The binder covered a helix and the adjoining loop of a glutaredoxin domain-containing protein from Methanomicrobiales. On this surface, a leucine, an isoleucine and a phenylalanine lay among charged and polar side chains.

Target sequence: MPKGPQLIVYTLEHCPNCELLKGFLKKSGLKYSERDLSSAESLTELRINGVFVNEAPVLQKKDDFFTSADLFPSGKMDEGHLAKLISGD

The starting design was a helical minibinder of 65 residues: SSPSEVIEKMKEFQIIIDAIKENPEFTKERVKKLKKAYKKKLKDFEKEVVDFMMKKLEEIIEERQ

The predicted pose of the binder on its target:
Amino acid sequence: MPKGPQLIVYTLEHCPNCELLKGFLKKSGLKYSERDLSSAESLTELRINGVFVNEAPVLQKKDDFFTSADLFPSGKMDEGHLAKLISGD
Amino acid sequence: SSPSEVIEKMKEFQIIIDAIKENPEFTKERVKKLKKAYKKKLKDFEKEVVDFMMKKLEEIIEERQ
């Protein structure tokens, strides 16, 4: 049985906000796949979906993409905000 | 845009071409979507450049008056 929508986190090395996002997802019991943001495949996928940022993290929920600016609008993690984005509506 | 920005866009596109060549999951339909995304991005950038240039020209004319 799936435990929630498929999530993909695009990350880079030495990325504190990537660790914050991954920590939140793990704490929330949400499964995710991790992809290297610097890979050619990730770049191509992001550009296909109209995402032109090169900053990590990027969170993909199905066909919806949330950039680092979307996830951390104040520069800090807001768990209520993240829960709202991930819940979808 | 700056010359370094153009160079980065050229390098980025070559990376994408290579990824598409090696991965059949990037179908013709997905490539059409990619083209659409880039056309939109370029159009938005062109507007930003023109708006900036017109603002500078208006400032020059107003200073003469």

Every structure and every change in binding described here came from computational prediction, and none was measured. Each step altered the best design so far, called the baseline, and its replacements were carried forward only if they improved on it.

The first step combined F26Y and K41F. Binder Phe26, in the loop after the first helix, rested against target Thr44 and Ile48, while binder Lys41, in the second helix, lay against target Phe52. The variant showed a gain in predicted affinity and became the baseline. Tyr26 kept the packing and added a hydrogen bond to target Glu45, and Phe41 set an aromatic ring against target Phe52. Elsewhere, binder Glu12 gained a hydrogen bond to target Asn54. Either replacement could have supplied the benefit.

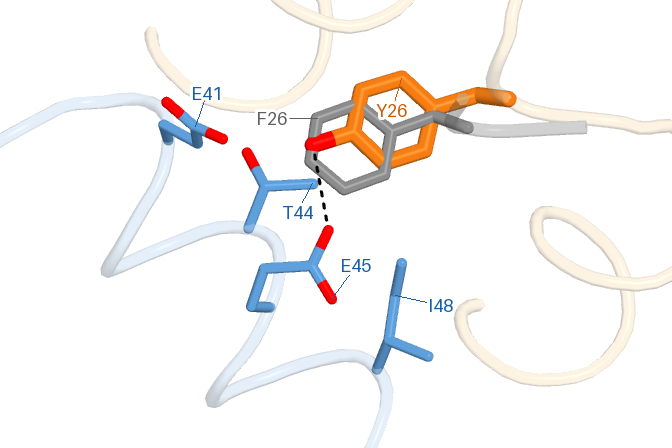
F26Y is shown with the old side chain in gray, the new one in orange, and target Glu41, Thr44, Glu45 and Ile48 in blue. Throughout, dashed lines are the polar contacts of just the one model drawn; the text counts only contacts that most of the models share.

Next came Y38H and F41V in the second helix. Both original rings touched target Phe52, and Tyr38 also reached target Arg47. With this pair present, the binder's modelled hold loosened, and the baseline stood. His38 and Val41 kept the same partners, but the hydrogen bond to target Asn54 disappeared. The smaller side chains probably covered the target's phenylalanine less well.

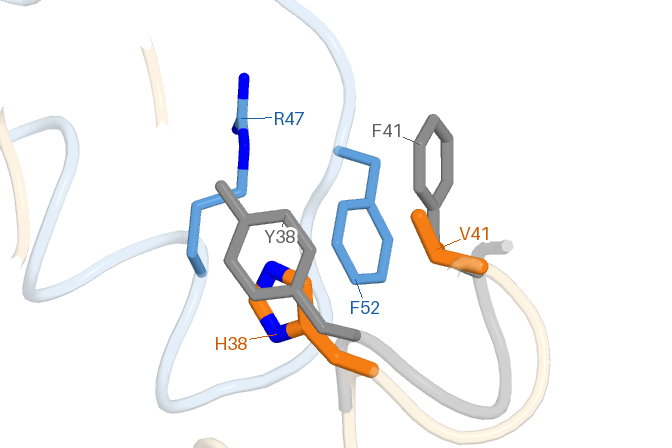
Y38H and F41V are shown beside target Arg47 and Phe52.

R30N, L34M and Y38I ran along one face of the second helix. Arg30 formed a salt bridge with target Glu45 and touched target Ile48, Leu34 lay against target Arg47 and Ile48, and Tyr38 met target Arg47 and Phe52. When the three were tried, predicted binding dropped sharply. The variant could not be placed reliably on the target, so its contacts were unknown. Losing the charge pair was one plausible cause.

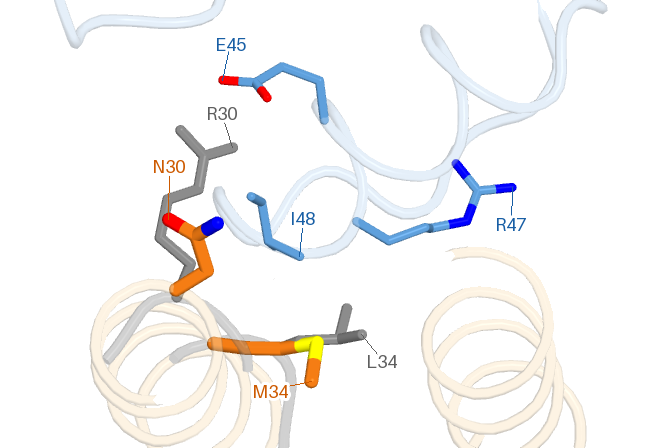
L34M and R30N are shown near target Glu45, Arg47 and Ile48.

The following step made E12Q, Y26L and K33V. Glu12, in the first helix, paired with target Arg47 and also contacted target Leu43 and Asn54. Tyr26 and second-helix Lys33 both leaned on target Ile48, forming hydrogen bonds to target Glu45 and Asn49, respectively. The mutant's computed binding was greatly diminished, and no dependable arrangement of the complex emerged. Removing two charges and a hydroxyl together may have cost too many polar interactions.

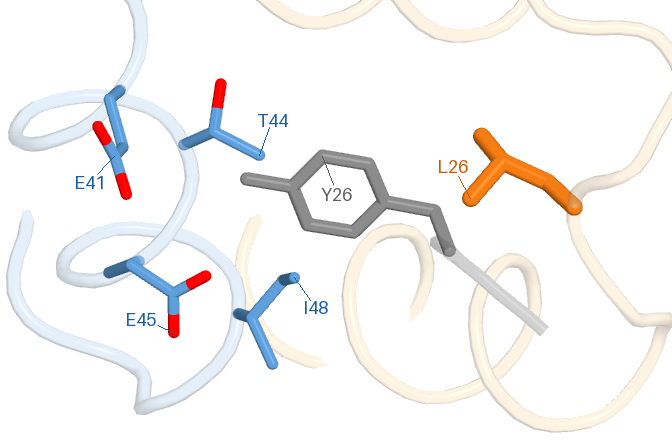
Y26L is laid onto the earlier design's pose, with target Glu41, Thr44, Glu45 and Ile48.

A37L enlarged a second-helix alanine whose only partner was target Phe52. This replacement likely made a tighter binder, and it joined the baseline. Leu37 reached target Ile48 and Gly50 as well as Phe52. The wider nonpolar contact apparently outweighed the accompanying losses, as binder Lys33 left target Ile48 and Asn49, and binder Tyr38 left target Arg47.

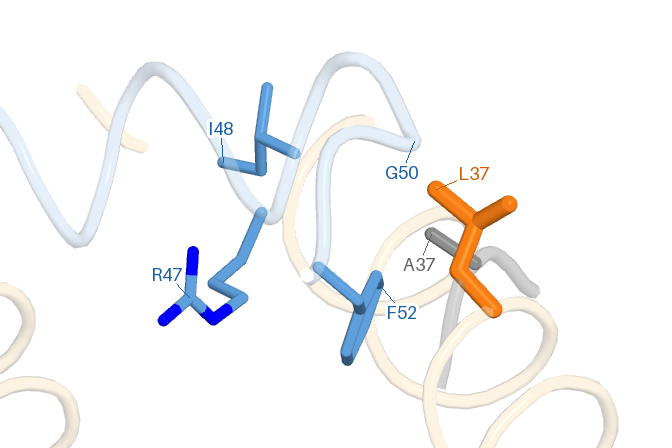
A37L is shown with target Arg47, Ile48, Gly50 and Phe52.

I17V shortened a first-helix residue that had no lasting contact with the target. The variant showed essentially no change in predicted affinity and was not kept. Val17 also stayed clear of the target, which probably explained why a missing methyl group mattered so little.

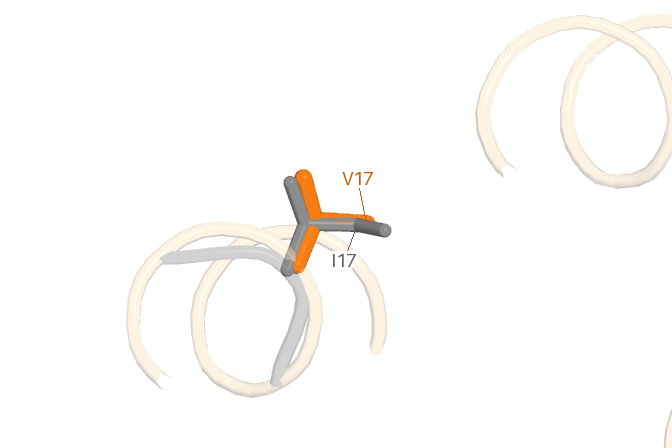
I17V is shown with no target residue close enough to be drawn.

E12D was then paired with I60V. Glu12 engaged target Arg47 and Asn54, whereas Ile60, in the third helix, had no regular partner on the target. With both replacements present, the expected hold loosened greatly, and the binder's position became uncertain. Aspartate might have lacked the necessary reach, or valine might have disturbed the binder's own packing, but this step could not separate the two.

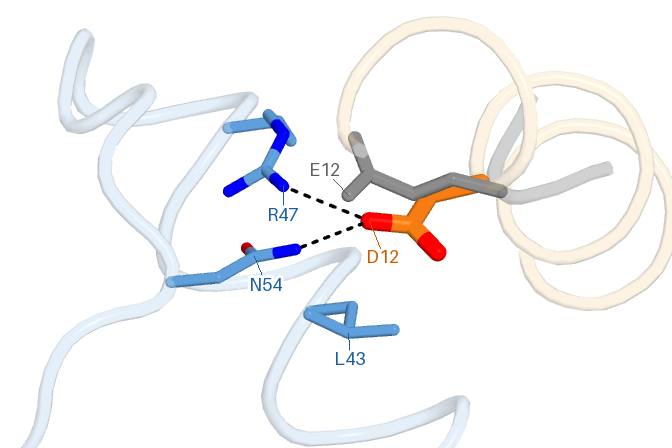
E12D is shown near target Leu43, Arg47 and Asn54.

The next step combined K9A, E25K and L37A. Lys9, in the first helix, only grazed target Phe52, and loop residue Glu25 had no stable contact. Leu37 lay against target Ile48, Gly50 and Phe52. When these were tried, predicted binding rose substantially, and all three entered the baseline.

Ala9 made no persistent contact, Lys25 brushed target Glu45, and Ala37 retained only target Phe52. Binder Lys33 recovered target Ile48 and Asn49, while binder Tyr26 lost its hydrogen bond. Electrostatics offered a possible explanation, since a positive charge had been removed from the vicinity of target Arg47 and a negative one reversed near target Glu45. Leucine had earlier outperformed alanine at position 37, so the return to alanine could not be assumed to have helped.

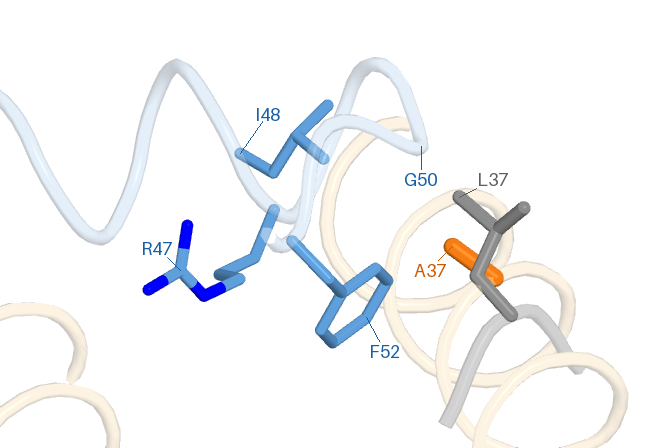
L37A is shown with target Arg47, Ile48, Gly50 and Phe52.

R30G and A37G removed two side chains from the second helix. Arg30 had contacted target Glu45 and Ile48, and Ala37 had touched target Phe52. Modelled binding was diminished in this mutant. The glycines scarcely reached the target, the salt bridge was gone, and binder Lys33 lost both its contacts. Glycine's flexible backbone may also have made the helix less stable.

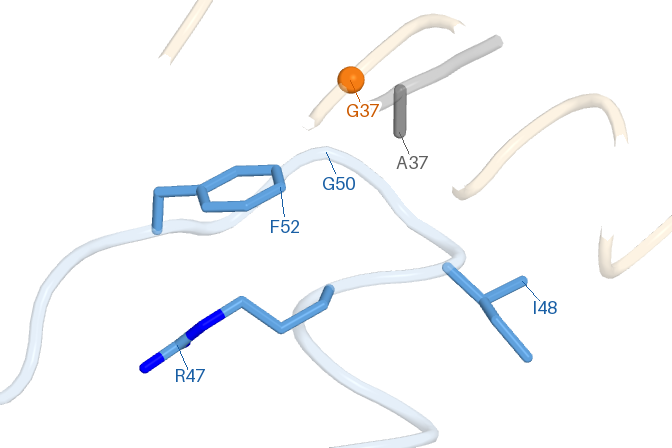
A37G is shown with target Arg47, Ile48, Gly50 and Phe52.

Y26F, R30Q and A37G followed. Tyr26 rested on target Thr44 and Ile48, Arg30 paired with target Glu45, and Ala37 met target Phe52. The combination likely made a looser binder than the baseline. Phe26 packed against target Thr44, Glu45 and Ile48, while Gln30 kept target Ile48 but lost the salt bridge. Binder Lys25 paired with target Glu45 instead, apparently without making up the difference. As in the preceding step, Gly37 offered little surface and Lys33 disengaged, so the loss could not be assigned to one replacement.

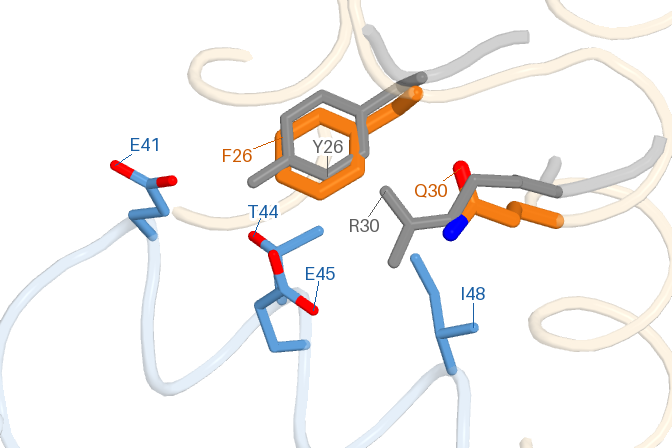
Y26F and R30Q are shown beside target Glu41, Thr44, Glu45 and Ile48.

K25R exchanged one positive loop residue for another, where lysine had lightly touched target Glu45. Computed affinity was about the same, and lysine was retained. Arg25 skimmed target Glu41 and Glu45 without settling on either, suggesting that the two basic side chains served equally well beside this acidic patch.

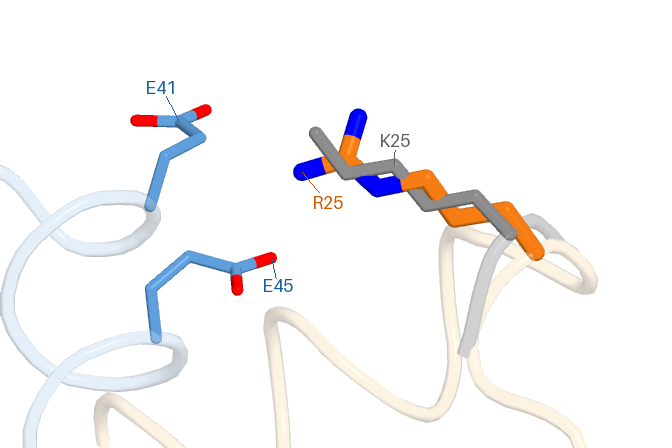
K25R is shown near target Glu41 and Glu45.

Another step joined Q14E, Y26F and E48A. Binder Gln14 and Glu48, in the first and third helices, had no sustained target contacts, while Tyr26 lay on target Thr44 and Ile48. With these replacements present, the predicted hold stayed much as it was, and the baseline remained. Glu14 and Ala48 stayed off the interface. Phe26 kept the packing and added target Glu45, which also formed a salt bridge with binder Lys25. The tyrosine hydroxyl therefore seemed dispensable in this background.

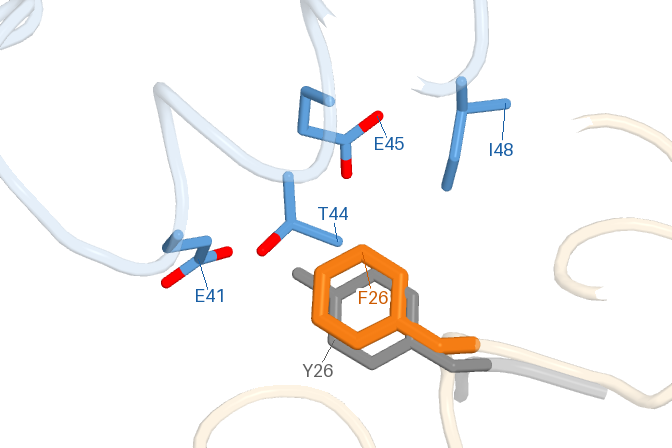
Y26F is shown with target Glu41, Thr44, Glu45 and Ile48.

I15M, I16K and Y38F altered three packing residues. In the first helix, Ile15 touched target Ala40, and Ile16 sat among target Leu43, Thr44 and Arg47. Tyr38 met target Phe52. When the set was tried, modelled binding fell steeply, leaving no trustworthy picture of the contacts. Lys16 was a reasonable suspect because it brought a positive charge into a packed site beside an arginine, although its effect was not isolated.

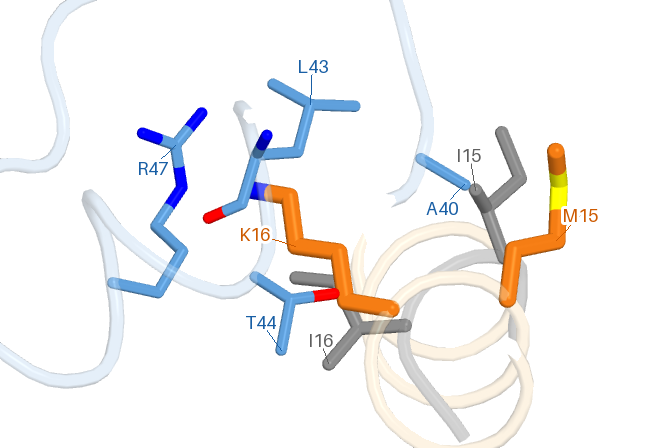
I16K and I15M are laid onto the earlier design's pose, with target Ala40, Leu43, Thr44 and Arg47.

E12D and I16L changed two neighbors of target Arg47, which formed a salt bridge with Glu12 and packed against Ile16. The mutant's predicted binding was preserved, and the baseline was unchanged. Asp12 held target Arg47 and Asn54 and also touched target Leu43, while Leu16 kept target Thr44 and Arg47 but left Leu43. Aspartate could thus reach its partners here. This cast some suspicion on I60V in the earlier pairing, although the backgrounds differed.

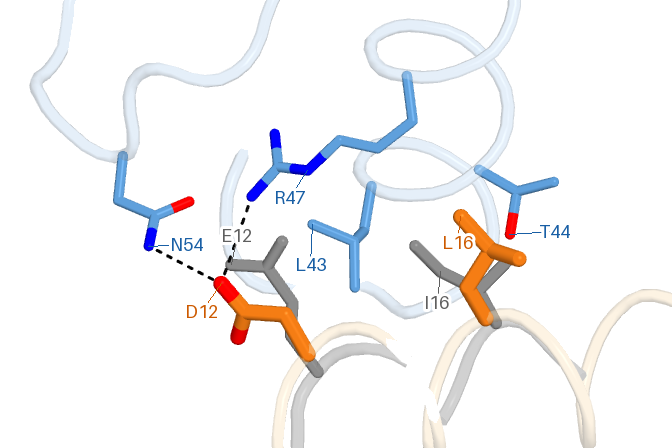
E12D and I16L are shown with target Leu43, Thr44, Arg47 and Asn54.

I16M, L34V and F41V spanned both contacting helices. Ile16 touched target Leu43, Thr44 and Arg47, Leu34 touched target Arg47 and Ile48, and Phe41 touched target Phe52. Together the replacements likely made a much looser binder. Met16 lost target Leu43, Val34 lost target Arg47, and binder Lys33 again disengaged, although Val41 still met target Phe52. A few contacts formed elsewhere, but thinner packing probably outweighed them. Both variants containing F41V had fared worse, which suggested a preference for the ring without proving it.

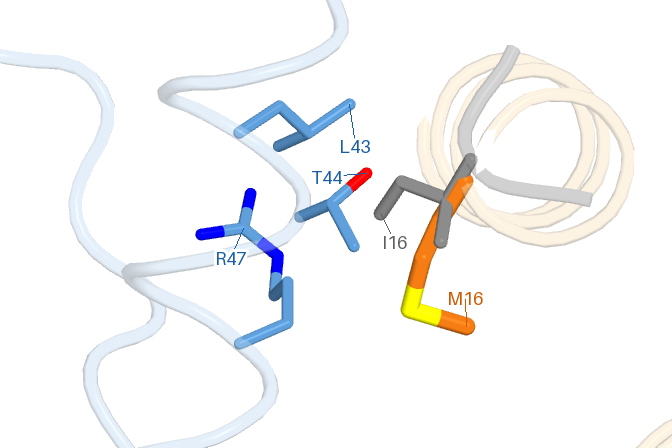
I16M is shown beside target Leu43, Thr44 and Arg47.

E12T put a short, neutral side chain in place of the glutamate that engaged target Arg47 and Asn54. The variant showed no appreciable change in expected affinity and was set aside. Thr12 made only glancing contact with target Leu43 and Arg47, while binder Tyr38 gained packing against that arginine. The salt bridge apparently contributed little overall, perhaps because charged groups give up favorable interactions with water in order to pair.

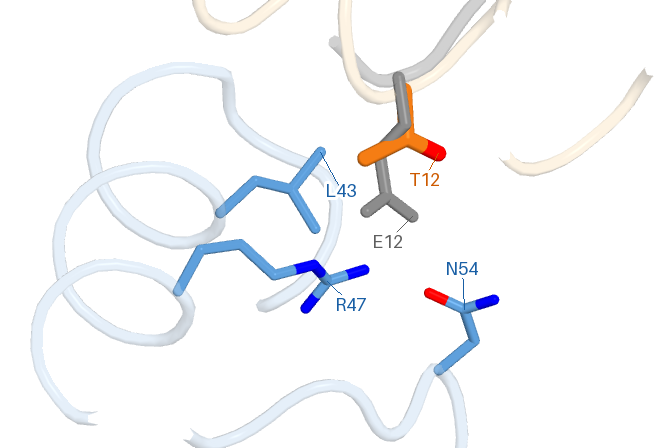
E12T is shown near target Leu43, Arg47 and Asn54.

Y26W and L34K changed two residues that flanked target Ile48, with Tyr26 also touching target Thr44 and Leu34 also touching target Arg47. With both present, the computed hold loosened markedly, and no reliable binding geometry was found. Tryptophan may have been too bulky, or lysine may have been repelled by the target's arginine.

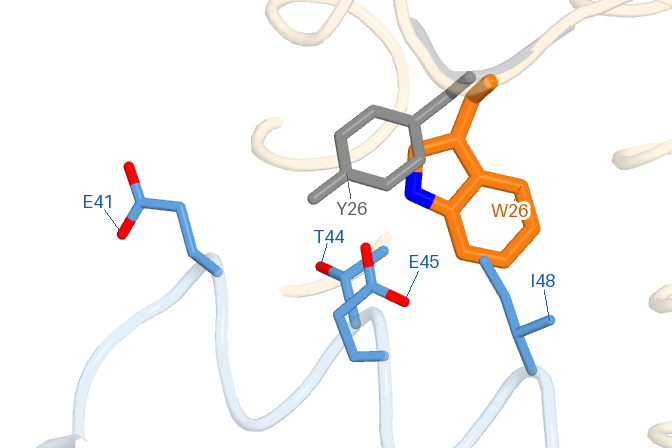
Y26W is laid onto the earlier design's pose, with target Glu41, Thr44, Glu45 and Ile48.

E12D was also combined with L34A. Glu12 contacted target Arg47 and Asn54, and Leu34 lay against target Arg47 and Ile48. When the pair was tried, predicted binding held steady, and neither was adopted. Asp12 kept the salt bridge without the hydrogen bond, and Ala34 kept only target Ile48. Binder Tyr38 picked up target Arg47, possibly compensating. Since alanine was tolerated, reduced size at position 34 seemed unlikely to explain the earlier loss with the variant containing Val34.

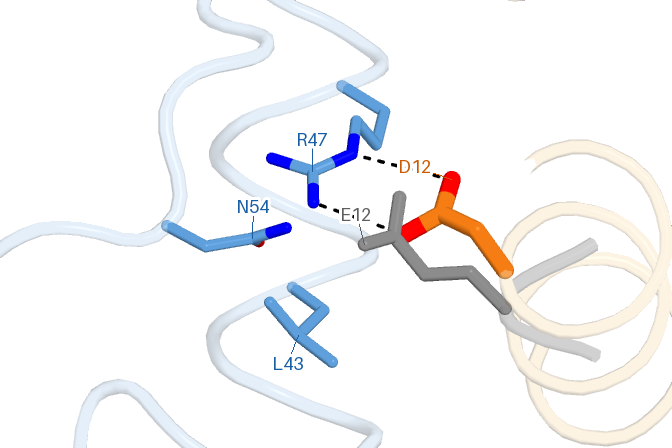
E12D is shown with target Leu43, Arg47 and Asn54.

The best design was therefore the baseline established in the eighth step. It carried K9A, E25K, F26Y and K41F, with position 37 back at its original alanine. Its interface was modelled with confidence, and it was predicted to bind far better than the starting design.

Final sequence: SSPSEVIEAMKEFQIIIDAIKENPKYTKERVKKLKKAYKKFLKDFEKEVVDFMMKKLEEIIEERQ

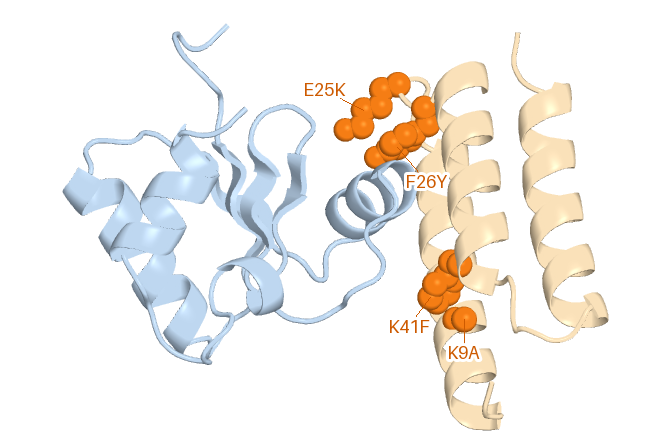
The whole final complex is shown with the target in pale blue, the binder in pale orange, and the side chains that differ from the start as orange spheres.

Taken together, the predictions favored nonpolar packing along the target's helix and around its Phe52. Binder position 16 accepted isoleucine or leucine against target Thr44 and Arg47, supported by binder Ile15 and Ala19 at target Ala40 and binder Ile20 at target Thr44. Position 26 suited tyrosine or phenylalanine over target Thr44 and Ile48, and position 34 accepted leucine or alanine. Target Phe52 appeared best served by binder Tyr38 and Phe41, with alanine or leucine at position 37.

Around that packing, the favored design placed Arg30 and a basic residue at position 25 near target Glu45, Lys33 against target Ile48 and Asn49, and a neutral residue at position 9. Position 12 was permissive, accepting threonine and, in two of three combinations, aspartate. The predictions argued against lysine at positions 16 or 34, glycine in the second helix, loss of Arg30, and smaller substitutes for the rings at positions 26, 38 and 41. Each of these cautions came from replacements made in combination, and so remained an inference about the individual residue.